Biochemist: The target is a type VI secretion system effector of the Hcp1 family, from Planctomycetia.

Target sequence: MILLKLDGVTGDSQIPGYEDWIACTSCSWNIERTFSESAKAGTLDVNVGVAEIPPITLGKSFDVASVYLMQNAIAGGALGTAAQIHFLSTSGTEGTGAIYLEYKLFNPIVASWSISGDEDERPTEEVTLWYWKIWMQYYASTDGKNYVGKGNKGWDRTKNKSWDGK

Starting minibinder: SPSSAGFTPAFRRAAERFLEAARRGASNRELLRLFAELLAAAKDDEIVDAGKILLVVARRSAEPPLSFSDLSPEEREELVRILERRRRQ

This is the structural model for those sequences.
């Protein structure tokens, strides 16, 4: 289960502990490195590009939050100060799982917004969030109840260095 | 919701305007404005229907029907003003 908190945007989640969060069906974040080739007579050079830190892509069903996301995509400004994305395990109580992965974004901006679906289905939406800073925290549990942070990493585009998520 | 059996009159009129404009080949700018009006008129339980209506419009076009990339700052501000009229109902 994936839940999104955006400053200034009210979702319709009724999950205990995540009231008014935005329910998402998918979240993907891929980091790619570009490779290019410079061919000269009798040699092949490969240039390894800098890793691209791309926007985060979220999939969700169309709901009340979609209006606010579309509005912010049109305005072109940041969606408030911060965003949080929580990945919940299915082993939680009362429909709430333990967090096993979280992202924090600083100054998120809707980079793209799209809607899709078939005639007989609830529309789905894909939202891409750009950001100035990103932080990620993984959690693991050995007892299925208590989760302990196992690693975190953050990046600040404005300073081209690590960010601690604060 | 007791009202989920039918559309409110305001939402119905906004939907009719949006669909009519799409049938006559209205510009991307006009379609975006009318879709924003549709969302502004929608109650919370009509938002999904607004999305379905958008998909009907999108399927009638050979090109993506709605794009924000060509909007001027003034056009963006107008769309935002329309959407802001959607008070929590």
């Amino acid at each position: 289960m994936i839940l999104l908190k955006l400053d200034g945007v009210t979702g319709d989640s009724q999950i205990p502990g995540y009231e008014d969060w935005i329910a998402c069906t998918s979240c993907s974040w891929n980091i790619e490195r570009t490779f290019s080739e410079s061919a000269k007579a009798g040699t092949l050079d490969v240039n390894v590009g800098v890793a691209e830190i791309p926007p985060i892509t979220l999939g969700k069903s169309f709901d009340v939050a979609s209006v606010y996301l579309m509005q912010n995509a049109i305005a072109g400004g940041a969606l408030g100060t911060a965003a949080q994305i929580h990945f919940l395990s299915t082993s939680g109580t009362e429909g709430t799982g333990a967090i096993y992965l979280e992202y924090k974004l600083f100054n998120p901006i809707v980079a793209s917004w799209s809607i899709s679906g078939d005639e007989d289905e609830r529309p789905t939406e894909e939202v891409t969030l750009w950001y100035w800073k990103i932080w990620m925290q993984y959690y693991a549990s050995t007892d299925g109840k208590n989760y302990v942070g196992k690693g975190n990493k953050g990046w600040d585009r404005t300073k081209n260095k690590s960010w601690d998520g604060k | 919701s007791p009202s989920s059996a039918g559309f409110t009159p305001a939402f119905r009129r906004a939907a009719e305007r949006f669909l009519e404009a799409a049938r006559r080949g209205a510009s991307n700018r006009e379609l975006l404005r009318l879709f924003a009006e549709l969302l502004a008129a929608a109650k919370d339980d009509e938002i999904v229907d607004a999305g379905k209506i958008l998909l009907v419009v999108a399927r009638r076009s050979a090109e993506p029907p709605l794009s924000f990339s060509d909007l001027s700052p003034e056009e963006r501000e107008e769309l935002v003003r329309i959407l802001e009229r959607r008070r929590r109902q």

Structural biologist: Every structure and every effect on binding here comes from computation, not from measurement.

Biochemist: What does L54E do, in the binder's third helix?

Structural biologist: The mutant is predicted to bind far more weakly. L54 rests against the target's I115, on a strand, and with glutamate there the binder can no longer be placed reliably. Pressing a charge against that hydrophobic side chain probably carries a heavy cost in lost hydration. The starting design remains the incumbent.

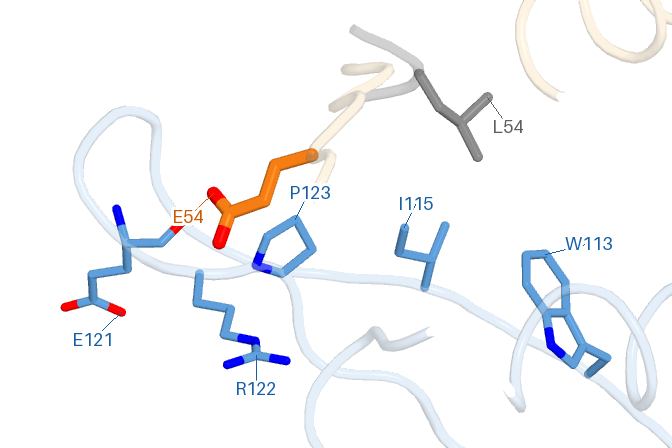
L54E overlaid on the earlier pose near target W113, I115 and E121 to P123, with the old side chain gray, the new one orange and target residues blue. Each close-up shows one of several predicted models, with close polar atoms joined by dashes; the discussion ignores those that don't recur across predictions.

Biochemist: And P64G, in the loop after that helix?

Structural biologist: It comes out far behind in the prediction and is dropped. P64 has no regular contact with the target, yet the mutant's pose is uncertain. Proline restricts the backbone and glycine frees it, so the loop may lose a useful shape.

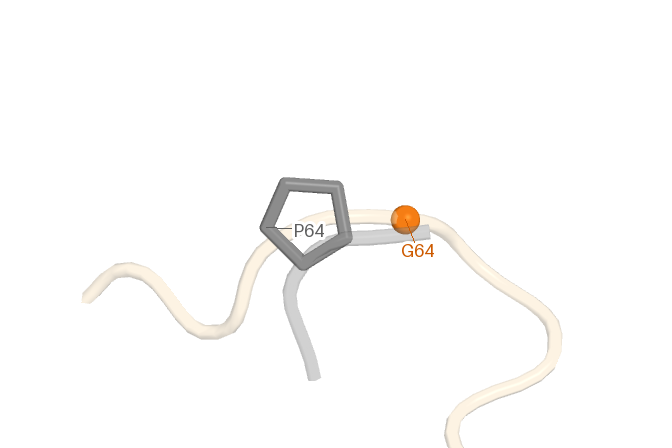
P64G overlaid on the earlier pose, with no target residue near enough to draw.

Biochemist: What about R59L/V80L, in the third and fourth helices?

Structural biologist: The pair is predicted to bind more weakly, so the incumbent stays. R59 hydrogen-bonds to the backbone of target G117 and lies against E119, while V80 meets Q71 and A75 on the target's helix. The mutant yields no trustworthy pose. Leucine cannot make arginine's hydrogen bond and could be too bulky in place of valine, but either mutation might be responsible.

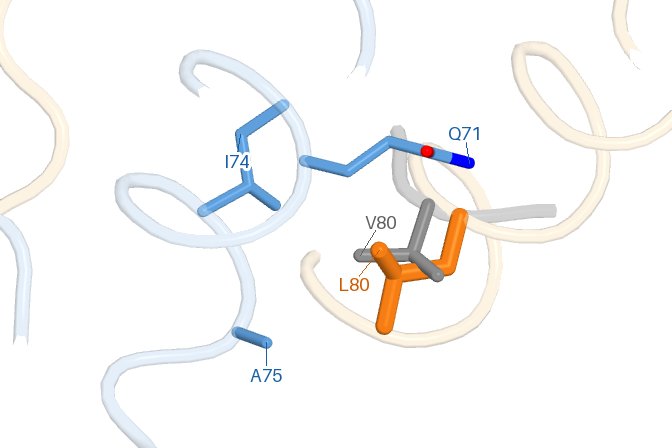
V80L beside target Q71, I74 and A75.

Biochemist: How does R85E fare, near the binder's C-terminus?

Structural biologist: Predicted binding is much weaker, and we keep the arginine. R85 makes no lasting target contact and the mutant has no dependable pose, so contacts offer no explanation. Reversing the charge might disturb the fourth helix or the attraction to an acidic target.

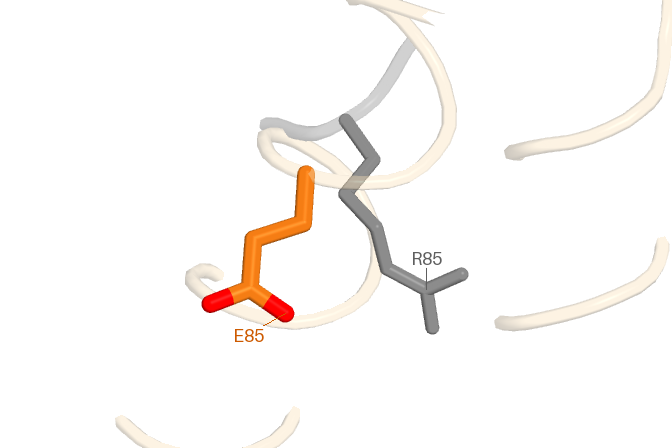
R85E overlaid on the earlier pose, with no target residue in range.

Biochemist: What happens with V57A, in the third helix?

Structural biologist: This mutant is predicted to bind more tightly and becomes the incumbent. Neither valine nor alanine engages the target consistently. Elsewhere, binder F68 gains contact with target A73, while binder L39 loses M70. Alanine suits a helix better than valine does and takes less room, so the benefit may come through the binder's own structure.

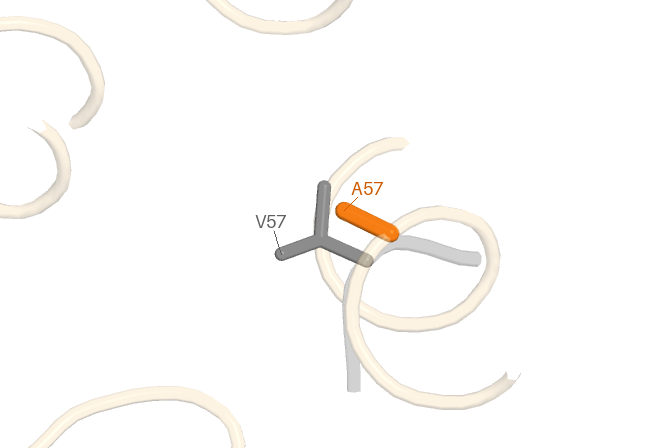
V57A, with no target residue close enough to show.

Biochemist: With A57 in place, what does S1G do?

Structural biologist: The prediction is essentially unchanged, and the incumbent stays. Neither residue at this loose end holds onto the target. Binder R59 loses its hydrogen bond to target G117 without evident cost, which suggests that bond is dispensable.

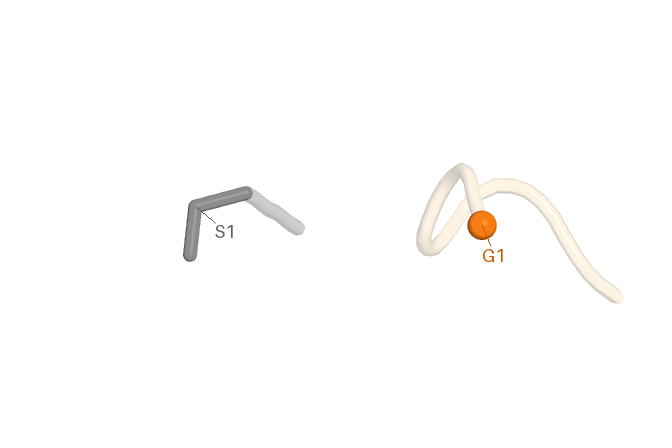
S1G with the old binder overlaid on the new pose and no target residue nearby.

Biochemist: And L71Q, in the loop before the fourth helix?

Structural biologist: It falls far behind in the prediction and is set aside. L71 only grazes target I74, and glutamine loses even that. Binder F68 also lets go of target A73, and V80 of target Q71, although L39 regains M70. I suspect the leucine is a hydrophobic support for the loop and the next helix, a job a polar amide does poorly.

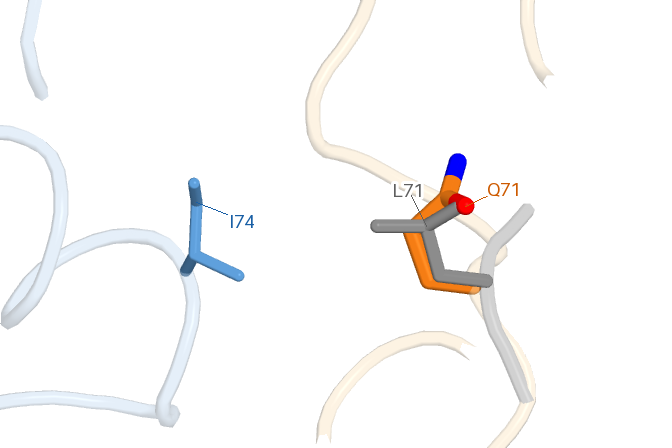
L71Q near target I74.

Biochemist: What about L32I, in the second helix?

Structural biologist: It comes out about level in the prediction, so L32 stays. The leucine just brushes target M70; isoleucine makes no consistent contact, while binder L39 picks up M70 again. That marginal touch seems to contribute little.

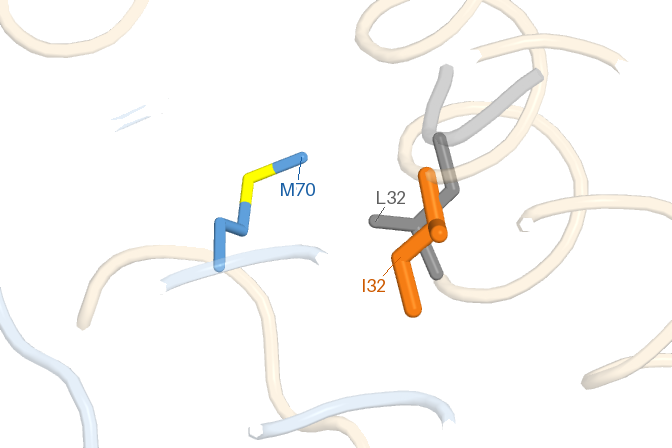
L32I near target M70.

Biochemist: Does V48I, in the third helix, make a difference?

Structural biologist: Yes, it is predicted to bind more weakly, and we keep valine. Both side chains lie against R122 in a target loop, and binder L39 regains M70, so no lost contact accounts for the decline. The extra carbon may fit awkwardly beside the arginine.

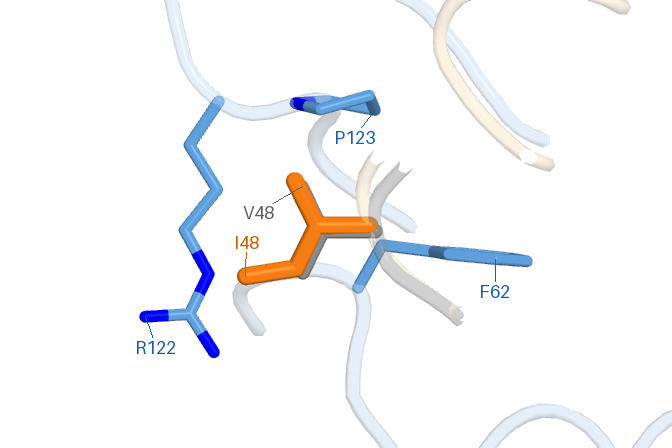
V48I with target F62, R122 and P123.

Biochemist: What comes of F18L/S67D, in the first helix and the long loop after the third?

Structural biologist: The pair comes out ahead in the prediction, and both mutations join A57 in the incumbent. Neither position has a persistent target contact, before or after. However, binder R59 trades its hydrogen bond to the G117 backbone for a salt bridge with target E119. Altered internal packing or loop geometry might favor that charge pairing, but I cannot credit either mutation alone.

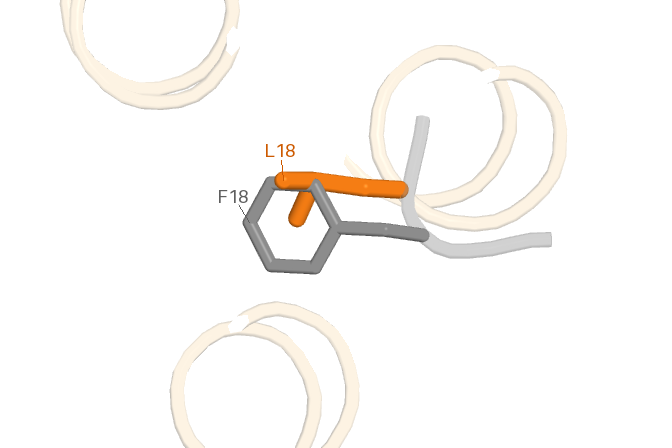
F18L, with no target residue within drawing distance.

Biochemist: How about K52R, in the third helix of that design?

Structural biologist: Predicted binding is about the same, so lysine is retained. K52 lies against target P123; arginine keeps that contact, reaches E119 and hydrogen-bonds to the backbone of E121. Meanwhile target V67 gains binder R86 as a partner and loses I47. New polar contacts must replace interactions with water, which may be why they bring no net gain.

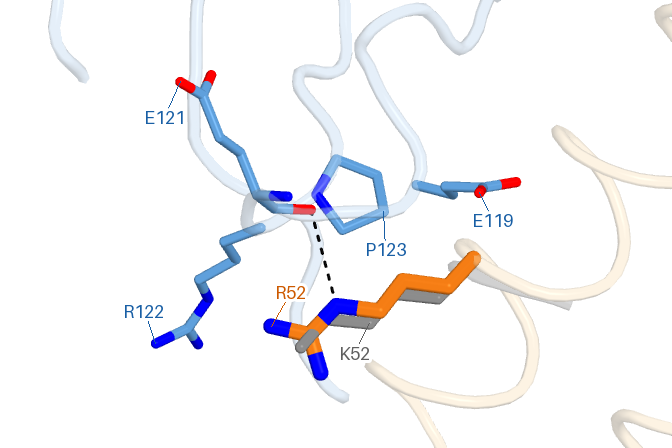
K52R with target E119, E121, R122 and P123.

Biochemist: And R76L, in the fourth helix?

Structural biologist: That mutant is predicted to bind much more weakly, and it is discarded. R76 both leans on target I74 and hydrogen-bonds to its backbone, near the end of the target's helix. With leucine, the binder finds no convincing pose. Carbonyls at a helix end often lack partners, so arginine plausibly supplies an anchor that a purely hydrophobic side chain cannot.

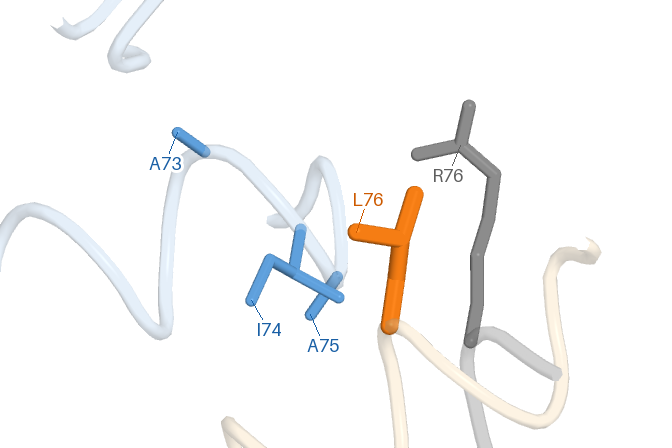
R76L overlaid on the earlier pose beside target A73, I74 and A75.

Biochemist: What does P2L/L32A do, at the N-terminus and in the second helix?

Structural biologist: It is neither ahead nor behind in the prediction, and the incumbent stands. Position 2 stays clear of the interface, and alanine gives up L32's faint touch on target M70. Binder L39 gains target V67 and L83 gains M70, while F68 loses A73. Together with L32I, this suggests position 32 is fairly tolerant.

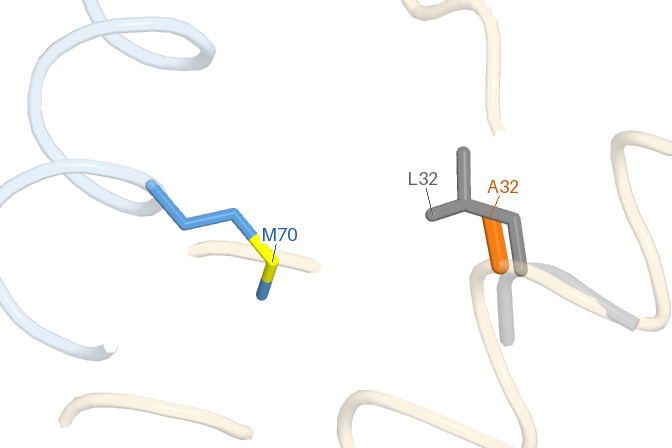
L32A near target M70.

Biochemist: Back in the third helix, what about L54Y?

Structural biologist: Tyrosine is predicted to bind more tightly, and Y54 goes into the incumbent. It sits against target I115 just as leucine does, with no new partners. The broad ring may cover that hydrophobic patch better. Given the glutamate result, the site seems to favor a large, uncharged side chain.

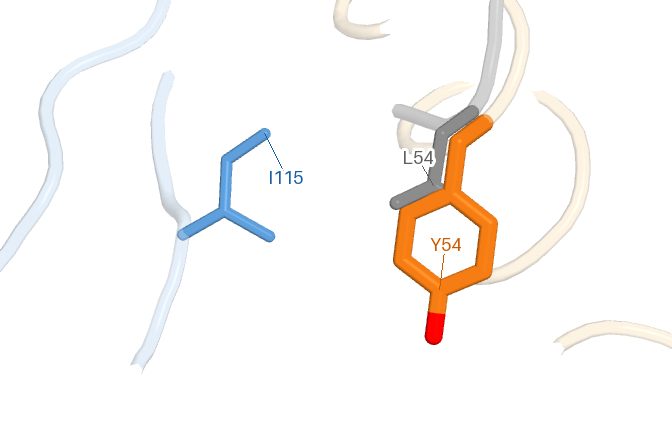
L54Y beside target I115.

Biochemist: What is the effect of G51A/L79S, in the third and fourth helices?

Structural biologist: The mutant lands far behind in the prediction, so neither mutation is kept. G51 skims target F62, I115 and P123, whereas alanine presses against F62 and P123. Serine still touches target I74, as L79 does, and binder R87 picks up target Y68. The new methyl might crowd a close approach, or the small polar serine might cover I74 poorly; the pair does not tell us which.

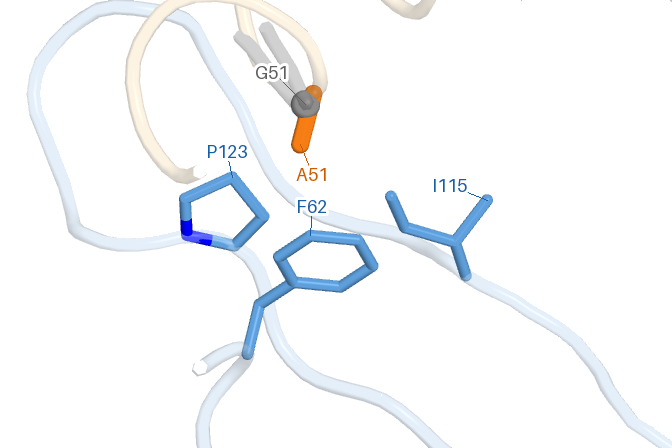
G51A with target F62, I115 and P123.

Biochemist: And L39M/F68Y, in the second helix and the long loop?

Structural biologist: Binding is predicted to be far weaker, and the incumbent is unchanged. Methionine keeps L39's contact with target M70 and adds F62 and V67, which binder R86 also reaches. But where F68 nestles among target M70, A73, I74 and W113, tyrosine retains only A73 and W113. Its hydroxyl may be unwelcome in that hydrophobic spot, though the methionine could equally be at fault.

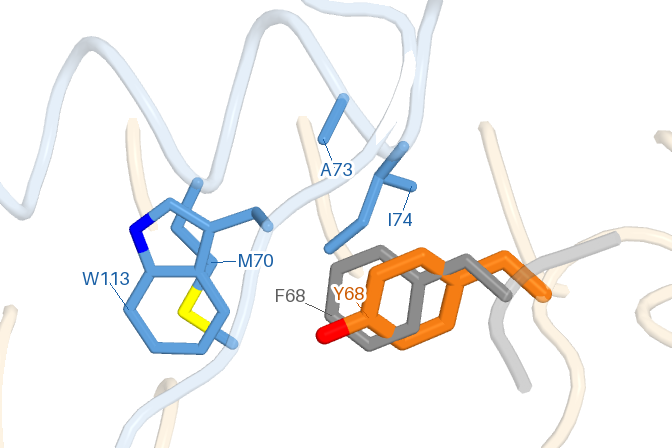
F68Y with target M70, A73, I74 and W113.

Biochemist: Which design is best overall?

Structural biologist: The one carrying F18L/L54Y/V57A/S67D. It is predicted to bind far more tightly than the start, with a confidently modelled interface.

Final sequence: SPSSAGFTPAFRRAAERLLEAARRGASNRELLRLFAELLAAAKDDEIVDAGKIYLVAARRSAEPPLDFSDLSPEEREELVRILERRRRQ

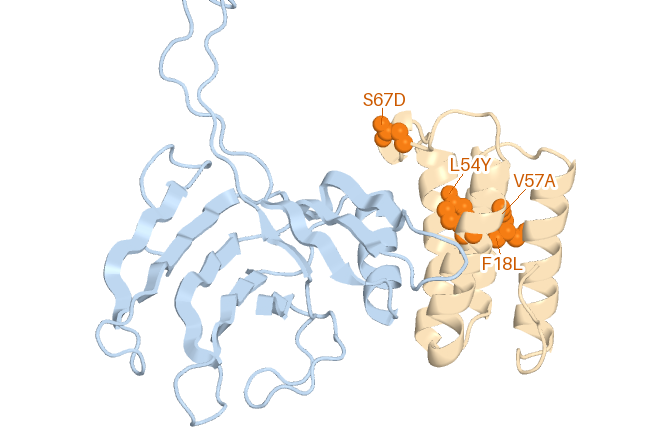
The whole final complex, with the target pale blue, the binder pale orange and side chains that differ from the start as orange spheres.

Biochemist: So what does this target want from a binder?

Structural biologist: The predictions favor hydrophobic coverage of two neighboring surfaces, with arginines at the edges. Around the target's helix, binder F35 and L39 cover M70, F68 fits among M70, A73, I74 and W113, L79 meets I74, and V80 and L83 meet Q71. R76 adds its hydrogen bond to the I74 backbone, and binder D44 and I47 lie by target V64.

Along the target's strand and following loop, the models favor a large uncharged residue at binder position 54, with tyrosine the best of those tried against I115. Binder L55 spans I115 to G117 and P123, valine at 48 suits R122, lysine or arginine at 52 meets P123, and R59 pairs with E119. Away from direct contact, they favor alanine at 57, the L18/D67 combination, and keeping P64, L71 and R85.

They argue against a negative charge at 54, extra bulk at 48, a plain hydrophobe at 76 and loosening the long loop. R59L/V80L, G51A/L79S and L39M/F68Y are disfavored as pairs. Added contacts alone do not guarantee tighter predicted binding, and residues that never touch the target can matter as much as those that do.